# Editing a minibinder against a Roadblock/LAMTOR2 domain

The binder covers a helix, a neighbouring strand edge and nearby loops on its target, a Roadblock/LAMTOR2 domain-containing protein from Sandaracinus amylolyticus. All structures and binding outcomes here are computed, not measured.

Target: MSHPSSVPVESRRDLDESSFTPILRSVLHSVPGVLAVVFVDAEGECIDYCSSLPPFDAKVIAAHMLVVTSEVRETTKRRAGEPWAIHVQGSERDIVVRRVTDEYLLVVVTLSMGIPSLLTETIELAVRKLRVESGEVTPRWEPAIDARVRVEVRVAKGWPYAPSAFWMGTERTKVGDVLGRWIEDDDGARLVCFMVRSESGQELTLVHHVEEDRWERR

Starting binder: MEKELKFKIIIPFPDGEELILDLTIYADDDKKTEFEYLAEFLRENGYVPFDDNSKNPKIRKKK

Here is the predicted structure of the unmutated complex.
């Protein structure tokens, strides 16, 4: 091979760097084929970005992807749990839209290369760091005895899903109340945690490992 | 001259299932990016689920 690999050339920035910029730059440079990384709010306004594409083009793509995300979410709103990501495969480009918080999204524009594990892992690390930079990330609970459980969910007003029942062994137990909800980050993995009270008055914490779609009790 | 633009949208859900939307959009020129045509199409037309004998729901144009 006569051509060495080269680092992507960023286009001239139209914004001053922020504390987010190094995080976004790491995504752009760590995964071959990434063309732009745009950090946006829920209305599609660019908070910060890093891009090999012209800044206007990157921001416009991100804004269109927010429309796509909104229309897809509306079409699928009857499903339990909201999607935490959307992957759009186009003719010339692929795009990953990844939820960072309730208010922020990350839009990653790539060449048409699918979703390699390096890209997924890099995005998850960036999401973890972006959560820290935009606010405090709740630490993982000190583990009690964690046990894998099966959990039935329902769509909850104001949140995409909530536990409605769980199994301790073979016995199904209904959730009477959801007492609390929070998000934890465990080595780049998103955990959605629910403090629940069963109909019999038992209180426990159910932890959803979102990317694996598995549950544990605490 | 019309261009045929094909998209695949992959939507993972917390239950481990994926919804896959296969779309074909006909663009009447090339003055917009493929993603701009996609966004306009979805905004204007929306989609509803339909049954096509697969186990995964599909989404199609409302009209």
């Amino acid at each position: 091979m006569s051509h060495p690999s080269s680092v992507p050339v960023e286009s001239r920035r139209d914004l001053d760097e922020s504390s987010f910029t190094p995080i976004l730059r790491s995504v752009l440079h760590s995964v071959p084929g990434v063309l732009a990384v745009v950090f946006v709010d829920a209305e599609g306004e660019c908070i910060d970005y890093c891009s090999s594409l012209p800044p206007f083009d990157a921001k416009v793509i991100a804004a269109h992807m927010l429309v796509v995300t909104s229309e897809v979410r509306e079409t699928t709103k009857r499903r339990a749990g909201e999607p935490w990501a959307i992957h759009v495969q186009g003719s010339e480009r692929d795009i990953v839209v990844r939820r960072v918080t309730d208010e922020y999204l990350l839009v990653v524009v790539t060449l048409s290369m699918g979703i390699p594990s390096l890209l997924t892992e890099t995005i998850e690390l960036a999401v973890r760091k972006l959560r820290v930079e935009s606010g405090e990330v709740t630490p993982r609970w000190e583990p009690a005895i964690d046990a894998r459980v099966r959990v039935e969910v329902r769509v909850a007003k104001g949140w995409p899903y909530a536990p409605s029942a769980f199994w301790m062994g073979t016995e199904r137990t209904k959730v009477g109340d959801v007492l609390g909800r929070w998000i934890e980050d465990d080595d780049g993995a998103r955990l959605v945690c629910f403090m629940v009270r069963s109909e019999s008055g038992q209180e426990l914490t159910l932890v959803h490992h979102v990317e694996e779609d598995r549950w544990e009790r605490r | 001259m019309e261009k045929e633009l094909k998209f695949k949208i992959i939507i993972p859900f917390p239950d481990g299932e994926e919804l896959i939307l296969d779309l074909t959009i006909y663009a009447d020129d090339d003055k917009k990016t493929e993603f701009e045509y996609l966004a306009e199409f979805l905004r204007e037309n929306g989609y509803v689920p339909f049954d096509d004998n697969s186990k995964n729901p599909k989404i199609r144009k409302k009209k």

Edits always refer to the 63-residue binder. Each variant is built on and compared with the template, the best design so far.

## 1. p.Phe35Arg/p.Glu36Gln/p.Leu38Glu/p.Leu42Phe

In the binder's helix, Phe35 contacts target Met65, Val88, Arg93 and Ile95. Glu36 meets target His64, Leu38 meets Val68, and Leu42 meets Val68 and Glu71. Does this variant bind more tightly than the template?

Prediction: No, far more weakly. No reliable pose emerges. Placing charges against largely nonpolar surface may be costly, though no edit is isolated.

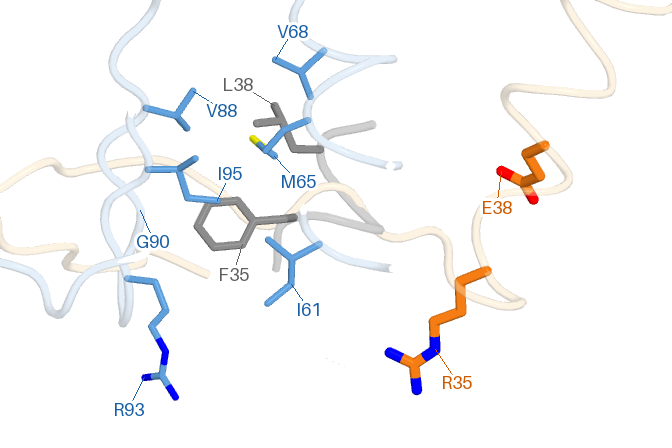
p.Phe35Arg/p.Leu38Glu overlaid on the template's pose near target Met65, Val68 and Val88, with old side chains gray, new ones orange and target residues blue. In every panel, a dashed line is a polar contact in that particular model; the text goes by what most predictions agree on, which may be fewer bonds.

## 2. p.Ile9Lys

Ile9, in the binder's first strand, rests against target Val88. What happens to complex formation?

Prediction: It is strongly disfavoured. The binder has no dependable placement. This lone edit suggests that the site needs a hydrophobic side chain, since burying lysine strips water from its charge.

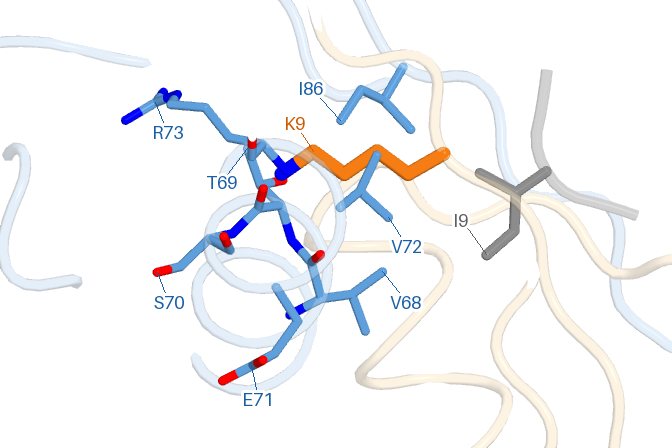
p.Ile9Lys overlaid on the template's pose near target Val68, Val72 and Ile86.

## 3. p.Leu5Phe/p.Phe50Leu

Neither strand residue Leu5 nor loop residue Phe50 keeps steady contact with the target. How does affinity change?

Prediction: It probably rises, and both edits enter the template. Neither new side chain engages the target, but binder Tyr47 now meets target Thr75. The benefit may come indirectly, through the binder's own packing.

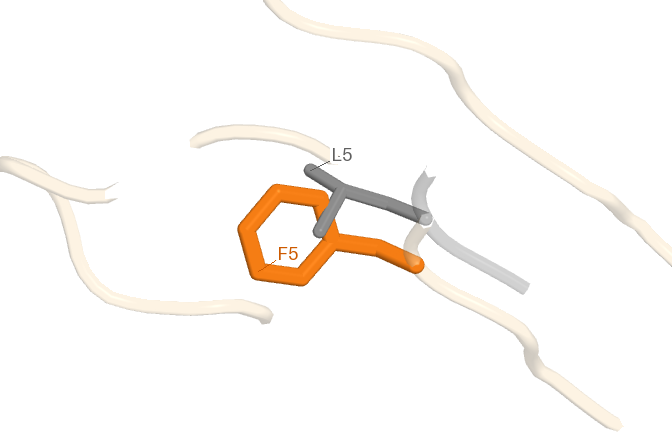
p.Leu5Phe, with no target residue near enough to draw.

## 4. p.Phe13Met/p.Glu34Arg/p.Leu38Gln/p.Asp52Glu

Phe13 contacts target Thr76, Arg79 and Pro83. Glu34 hydrogen-bonds to the backbone of target Ser91, Glu92 and Arg93, and Leu38 covers target Val68. Asp52 has no lasting contact. Is binding tighter?

Prediction: No, it is much weaker. No convincing pose is found. Arginine cannot accept hydrogen bonds as glutamate does, and glutamine suits valine poorly; either could contribute.

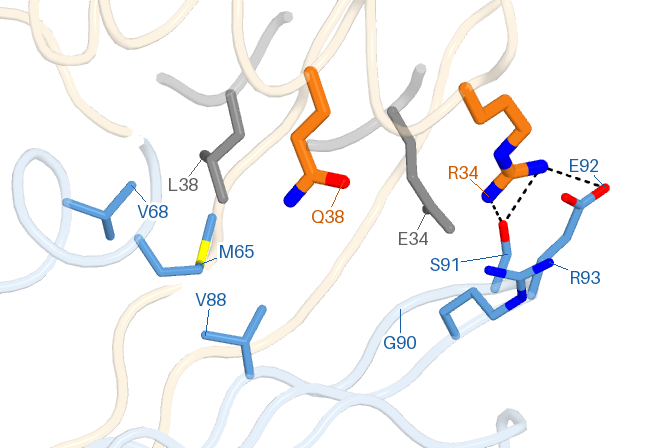
p.Glu34Arg/p.Leu38Gln near target Val68, Ser91, Glu92 and Arg93.

## 5. p.Phe13Leu/p.Pro14Ser/p.Glu34Asp/p.Glu36Val

Phe13 lies against target Thr76, Arg79 and Pro83, and Pro14 against Gly81 and Glu82. Glu34 holds the target's Ser91 loop, while Glu36 meets target His64. How is complex formation affected?

Prediction: It is heavily disfavoured. The pose is uncertain. Aspartate may be too short to hold the loop fully, but the other edits cloud that inference.

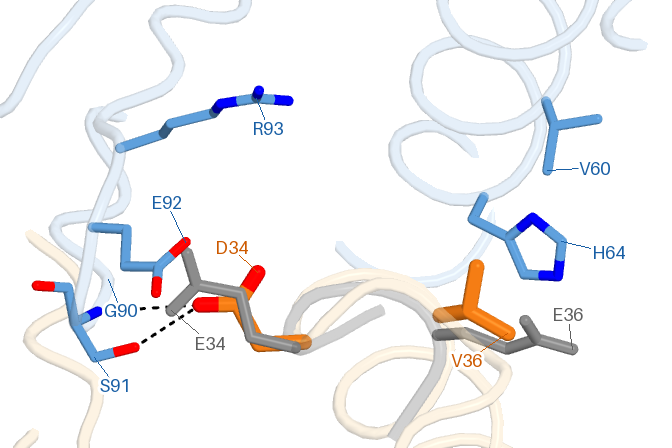
p.Glu34Asp/p.Glu36Val near target His64, Ser91, Glu92 and Arg93.

## 6. p.Lys6Met/p.Leu42Gln/p.Gly46Phe/p.Pro49Arg

Lys6 grazes target Gln89 to Ser91, and Gly46 grazes Glu71. Leu42 contacts target Val68 and Glu71, and Pro49 contacts Thr75. What happens to affinity?

Prediction: It probably stays about the same, so the template stands. Met6, Gln42 and Phe46 only brush the target. Arg49 loses target Thr75, but binder Leu50 picks it up, suggesting an adaptable rim.

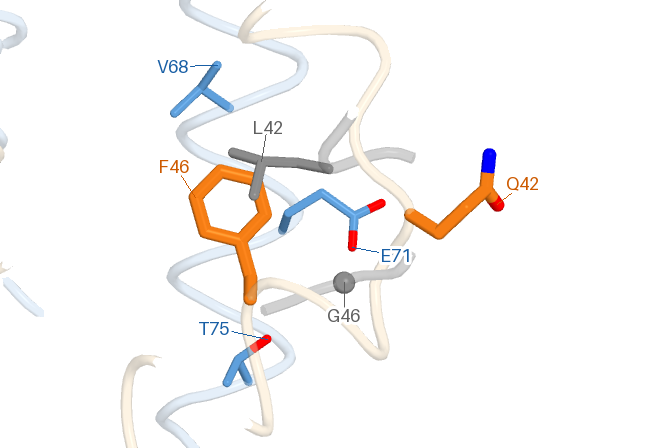
p.Leu42Gln/p.Gly46Phe near target Val68, Glu71 and Thr75, with the old binder overlaid on the new pose.

## 7. p.Pro12Phe

Pro12, in the first strand, sits against target Trp84 and Ala85. Does the variant bind more tightly?

Prediction: Yes, and it becomes the template. Phe12 forms backbone hydrogen bonds with target Trp84 and Ala85 and packs against both and His87. Binder Phe13 gains a backbone bond to Trp84. Proline lacks an amide hydrogen, so replacing it likely extends the strand pairing, while the ring adds packing.

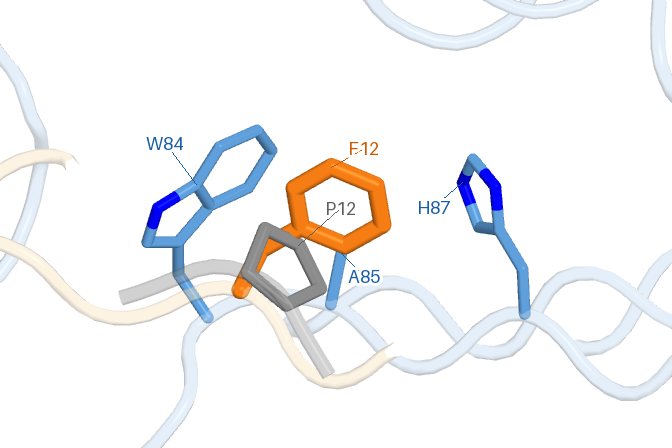
p.Pro12Phe beside target Trp84, Ala85 and His87.

## 8. p.Ile10Asn/p.Ile11Trp/p.Phe12His/p.Thr33His

Ile10 pairs with target His87, and Phe12 with Trp84 and Ala85. Ile11 contacts target Val72, Pro83 and Ile86; Thr33 has no steady partner. What is the effect on complex formation?

Prediction: It is strongly disfavoured. Pairing survives, and His12 and His33 add hydrogen bonds to target His87 and Arg93, respectively. However, binder Phe13, Pro14 and Leu42 lose some packing. Bulky Trp11 or a more polar strand may fit poorly, but the contacts leave the large drop unexplained.

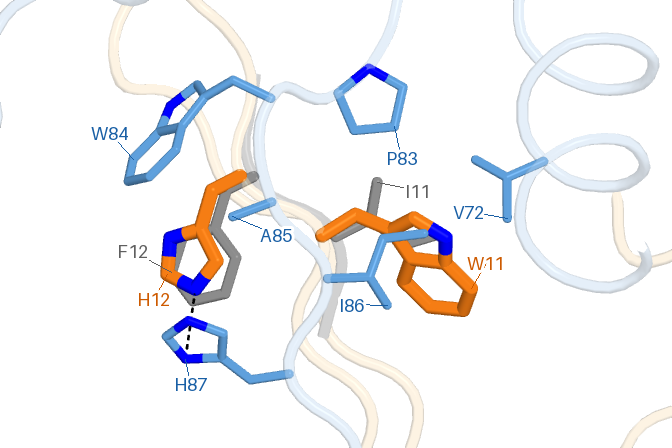
p.Ile11Trp/p.Phe12His near target Val72, Trp84, Ile86 and His87.

## 9. p.Lys8Arg/p.Ile10His/p.Leu19Phe/p.Ala39Pro

Lys8 and Ile10 pair with target Gln89 and His87. Leu19 skims target Thr76, and Ala39 contacts His64 and Val67. How does affinity respond?

Prediction: Probably very little, and the edits are dropped. Phe19 reaches target Arg79 and Pro39 adds Val68, while binder Tyr47 loses a bond to Thr75. Pairing at 8 and 10 persists, presumably because it uses the backbone.

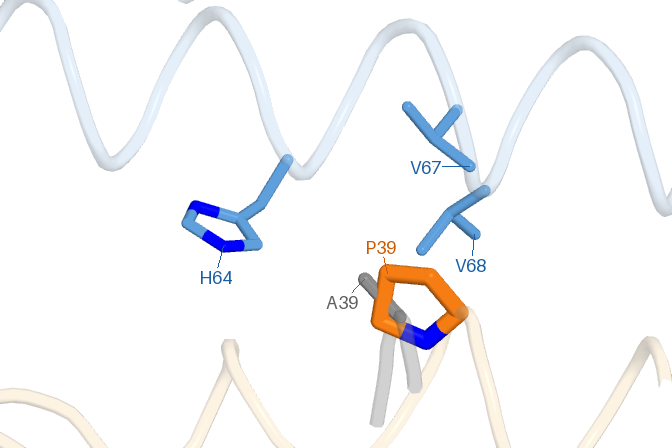
p.Ala39Pro against target His64, Val67 and Val68.

## 10. p.Lys61Leu

Lys61, near the binder's end, makes no sustained target contact. Is binding tighter?

Prediction: No, it is essentially unchanged, and the template stays. Leu61 also finds no partner, which likely explains the indifference.

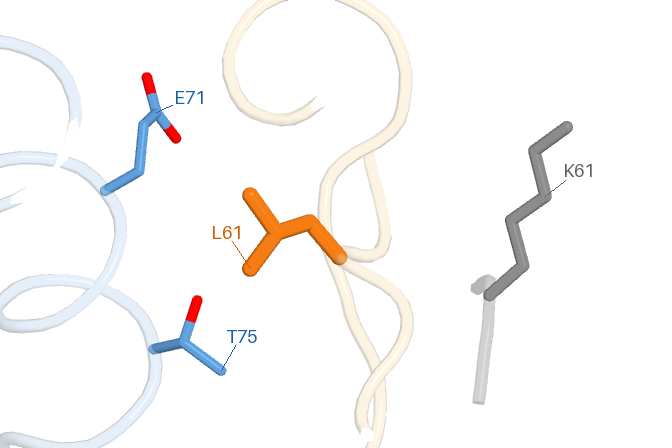
p.Lys61Leu with target Glu71 and Thr75, the old binder overlaid on the new pose.

## 11. p.Phe13Leu/p.Pro14Glu/p.Leu19Ile/p.Tyr47Glu

Phe13 contacts target Thr76, Arg79 and Pro83, and Pro14 contacts Gly81, Glu82, Trp84 and Trp141. Leu19 skims target Thr76, while Tyr47 holds Thr75. How does complex formation fare?

Prediction: It is favoured, and all four edits join the template. Glu14 forms salt bridges with target Arg99 and Arg140 and pairs with Glu82's backbone. Leu13 keeps target Thr76 and Pro83. Ile19 and Glu47 make glancing contact, and binder Val48 takes over at Thr75. Charge matching may help, but credit belongs to the set. Leu13 also appears in variant 5, so it cannot by itself explain both results.

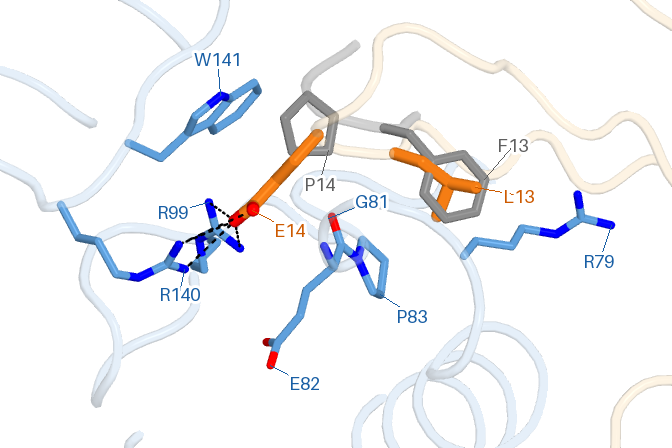
p.Phe13Leu/p.Pro14Glu near target Pro83, Arg99, Arg140 and Trp141.

## 12. p.Lys8Glu/p.Glu14Gln/p.Leu38Ile/p.Ile59Leu

Lys8 pairs with and packs against target Gln89, and Glu14 bridges to Arg99 and Arg140. Leu38 covers target Val68; Ile59 grazes Arg79. How does affinity change?

Prediction: It probably falls sharply. Gln14 loses the salt bridges, Glu8 keeps only its pairing, Ile38 scarcely reaches target Val68, and Leu59 loses contact. These losses may add up.

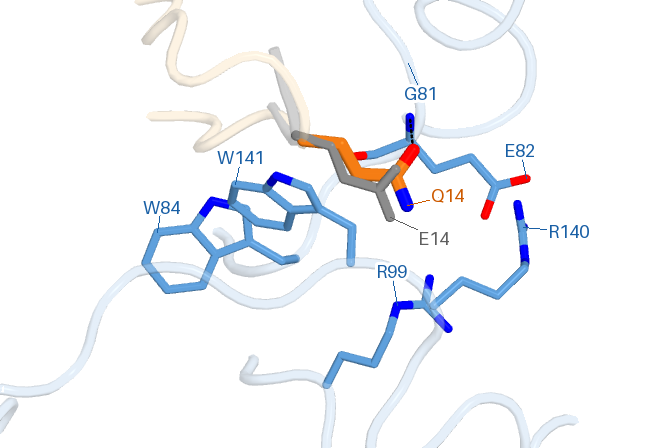
p.Glu14Gln near target Glu82, Arg99 and Arg140.

## 13. p.Lys8Tyr/p.Ile19Ser/p.Glu34Tyr/p.Arg43His

Lys8 pairs with target Gln89, and Ile19 brushes Thr76 and Arg79. Glu34 bonds to the target's Ser91 loop, and Arg43 contacts target Val67. Does this variant bind more tightly?

Prediction: No, far more weakly. Tyr8 keeps its contacts, Ser19 disengages, and His43 bonds to target Glu71. Tyr34 touches the loop without hydrogen-bonding to it, a plausible cause, and binder Phe7 and Phe35 also lose packing.

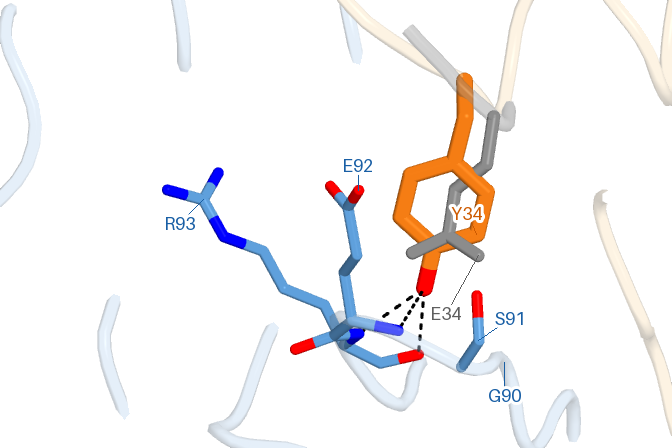
p.Glu34Tyr beside target Gly90, Ser91, Glu92 and Arg93.

## 14. p.Phe41Ala/p.Gly46Pro

Helix residue Phe41 has no steady target contact, and loop residue Gly46 grazes target Glu71. What happens to complex formation?

Prediction: It is largely unaffected, so neither edit is kept. Ala41 remains out of contact. Pro46 gains a backbone bond to target Thr75 as binder Val48 loses its own, apparently an even trade.

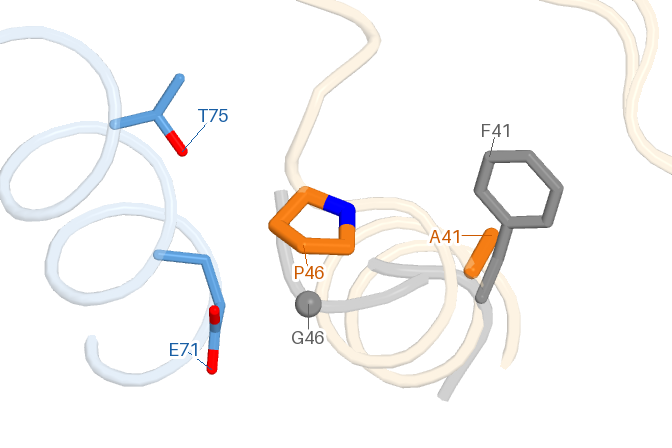
p.Phe41Ala/p.Gly46Pro near target Glu71 and Thr75.

## 15. p.Phe35Asp/p.Val48His

Phe35 contacts target Met65, Val88, Arg93 and Ile95, while Val48 contacts Glu71, Val72 and Thr75. How does affinity respond?

Prediction: It probably holds about level, and the template stands. Asp35 shifts to target Ile61 and hydrogen-bonds to His64; His48 disengages. The new bond may compensate, though the contacts do not fully explain this tolerance. Phe35 therefore looks replaceable, and its loss alone may not explain variant 1.

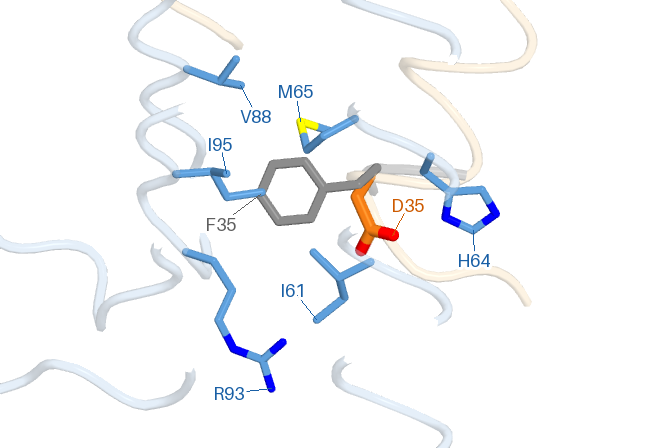
p.Phe35Asp near target Ile61, His64, Met65 and Val88.

## 16. p.Glu14Pro/p.Leu42Phe

Glu14 bridges to target Arg99 and Arg140, and Leu42 contacts Val68 and Glu71. Is binding tighter?

Prediction: No, it is essentially unchanged, and the edits are dropped. Pro14 trades its polar bonds for packing on target Gly81, keeping Trp141, while Phe42 additionally reaches Val72. Either this offsets the loss, or the salt bridges matter less than variants 11 and 12 suggest.

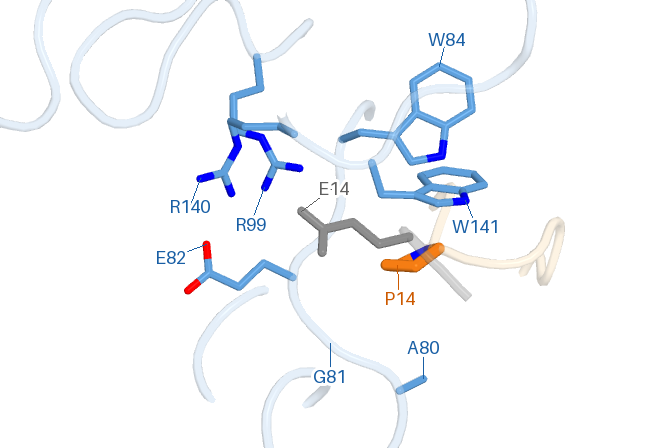
p.Glu14Pro near target Gly81, Arg99, Arg140 and Trp141.

## 17. p.Phe12Ile/p.Leu13Arg/p.Glu34Asp/p.Phe35Ala

Phe12 contacts target Trp84, Ala85 and His87, and Leu13 contacts Thr76 and Pro83. Glu34 holds the target's Ser91 loop, and Phe35 covers the patch around target Val88. How is complex formation affected?

Prediction: It is strongly disfavoured. Ile12 stays paired but stops packing on target Trp84, and Arg13 sits near like-charged Arg79. Asp34 loses its bond to target Arg93, and Ala35 touches only Ile61 and Met65. Binder Glu14 also loses target Glu82 and Arg140. Repulsion and lost contacts probably combine.

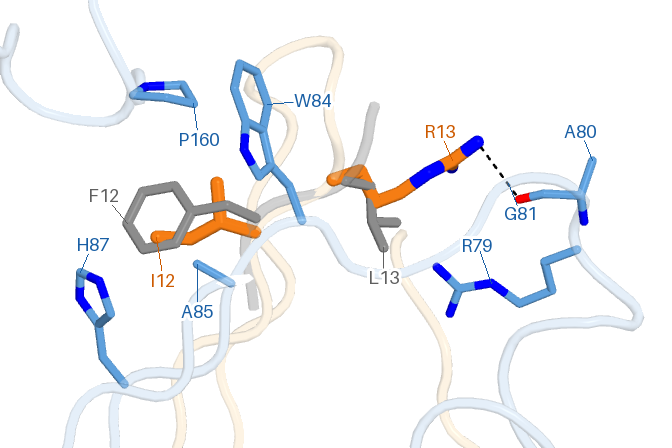
p.Phe12Ile/p.Leu13Arg near target Arg79, Trp84 and His87, with the old binder overlaid on the new pose.

## What this target wants

Variant 11 is the best overall, carrying the edits of variants 3, 7 and 11. Its interface is modelled with confidence, and it is predicted to bind far better than the starting design.

Final binder: MEKEFKFKIIIFLEDGEEIILDLTIYADDDKKTEFEYLAEFLRENGEVPLDDNSKNPKIRKKK

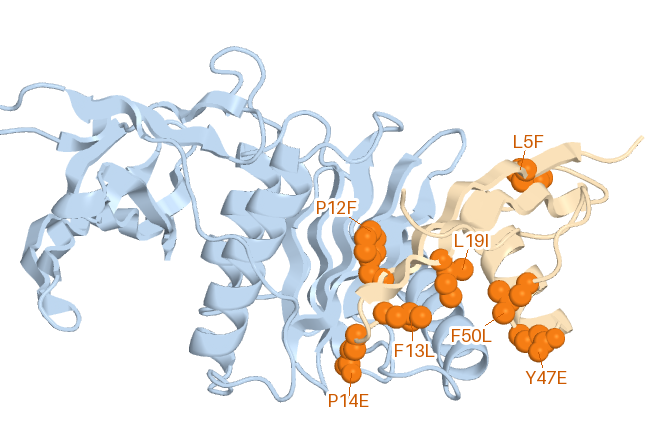
The final complex, with the target pale blue, the binder pale orange and side chains that differ from the start as orange spheres.

The predictions favour a binder strand that pairs along target Trp84 to Gln89. The clearest evidence, from single edits, supports hydrophobic Ile9 against target Val88, and phenylalanine over proline at 12. Ile11 and a nonpolar residue at 13 cover target Val72, Thr76 and Pro83. Glu14 suits the target's nearby arginines but appears optional.

On the binder's helix, the predictions favour Glu34 for hydrogen bonds to the target's Ser91 loop and Leu38 for packing on target Val68. Every variant replacing either fares far worse, although always with other edits present. Binder positions 35, 42, 46 and 61 look more forgiving.

The predictions argue against lysine at 9, proline at 12 and, less certainly, a positive charge at 13 beside target Arg79 or tryptophan at 11.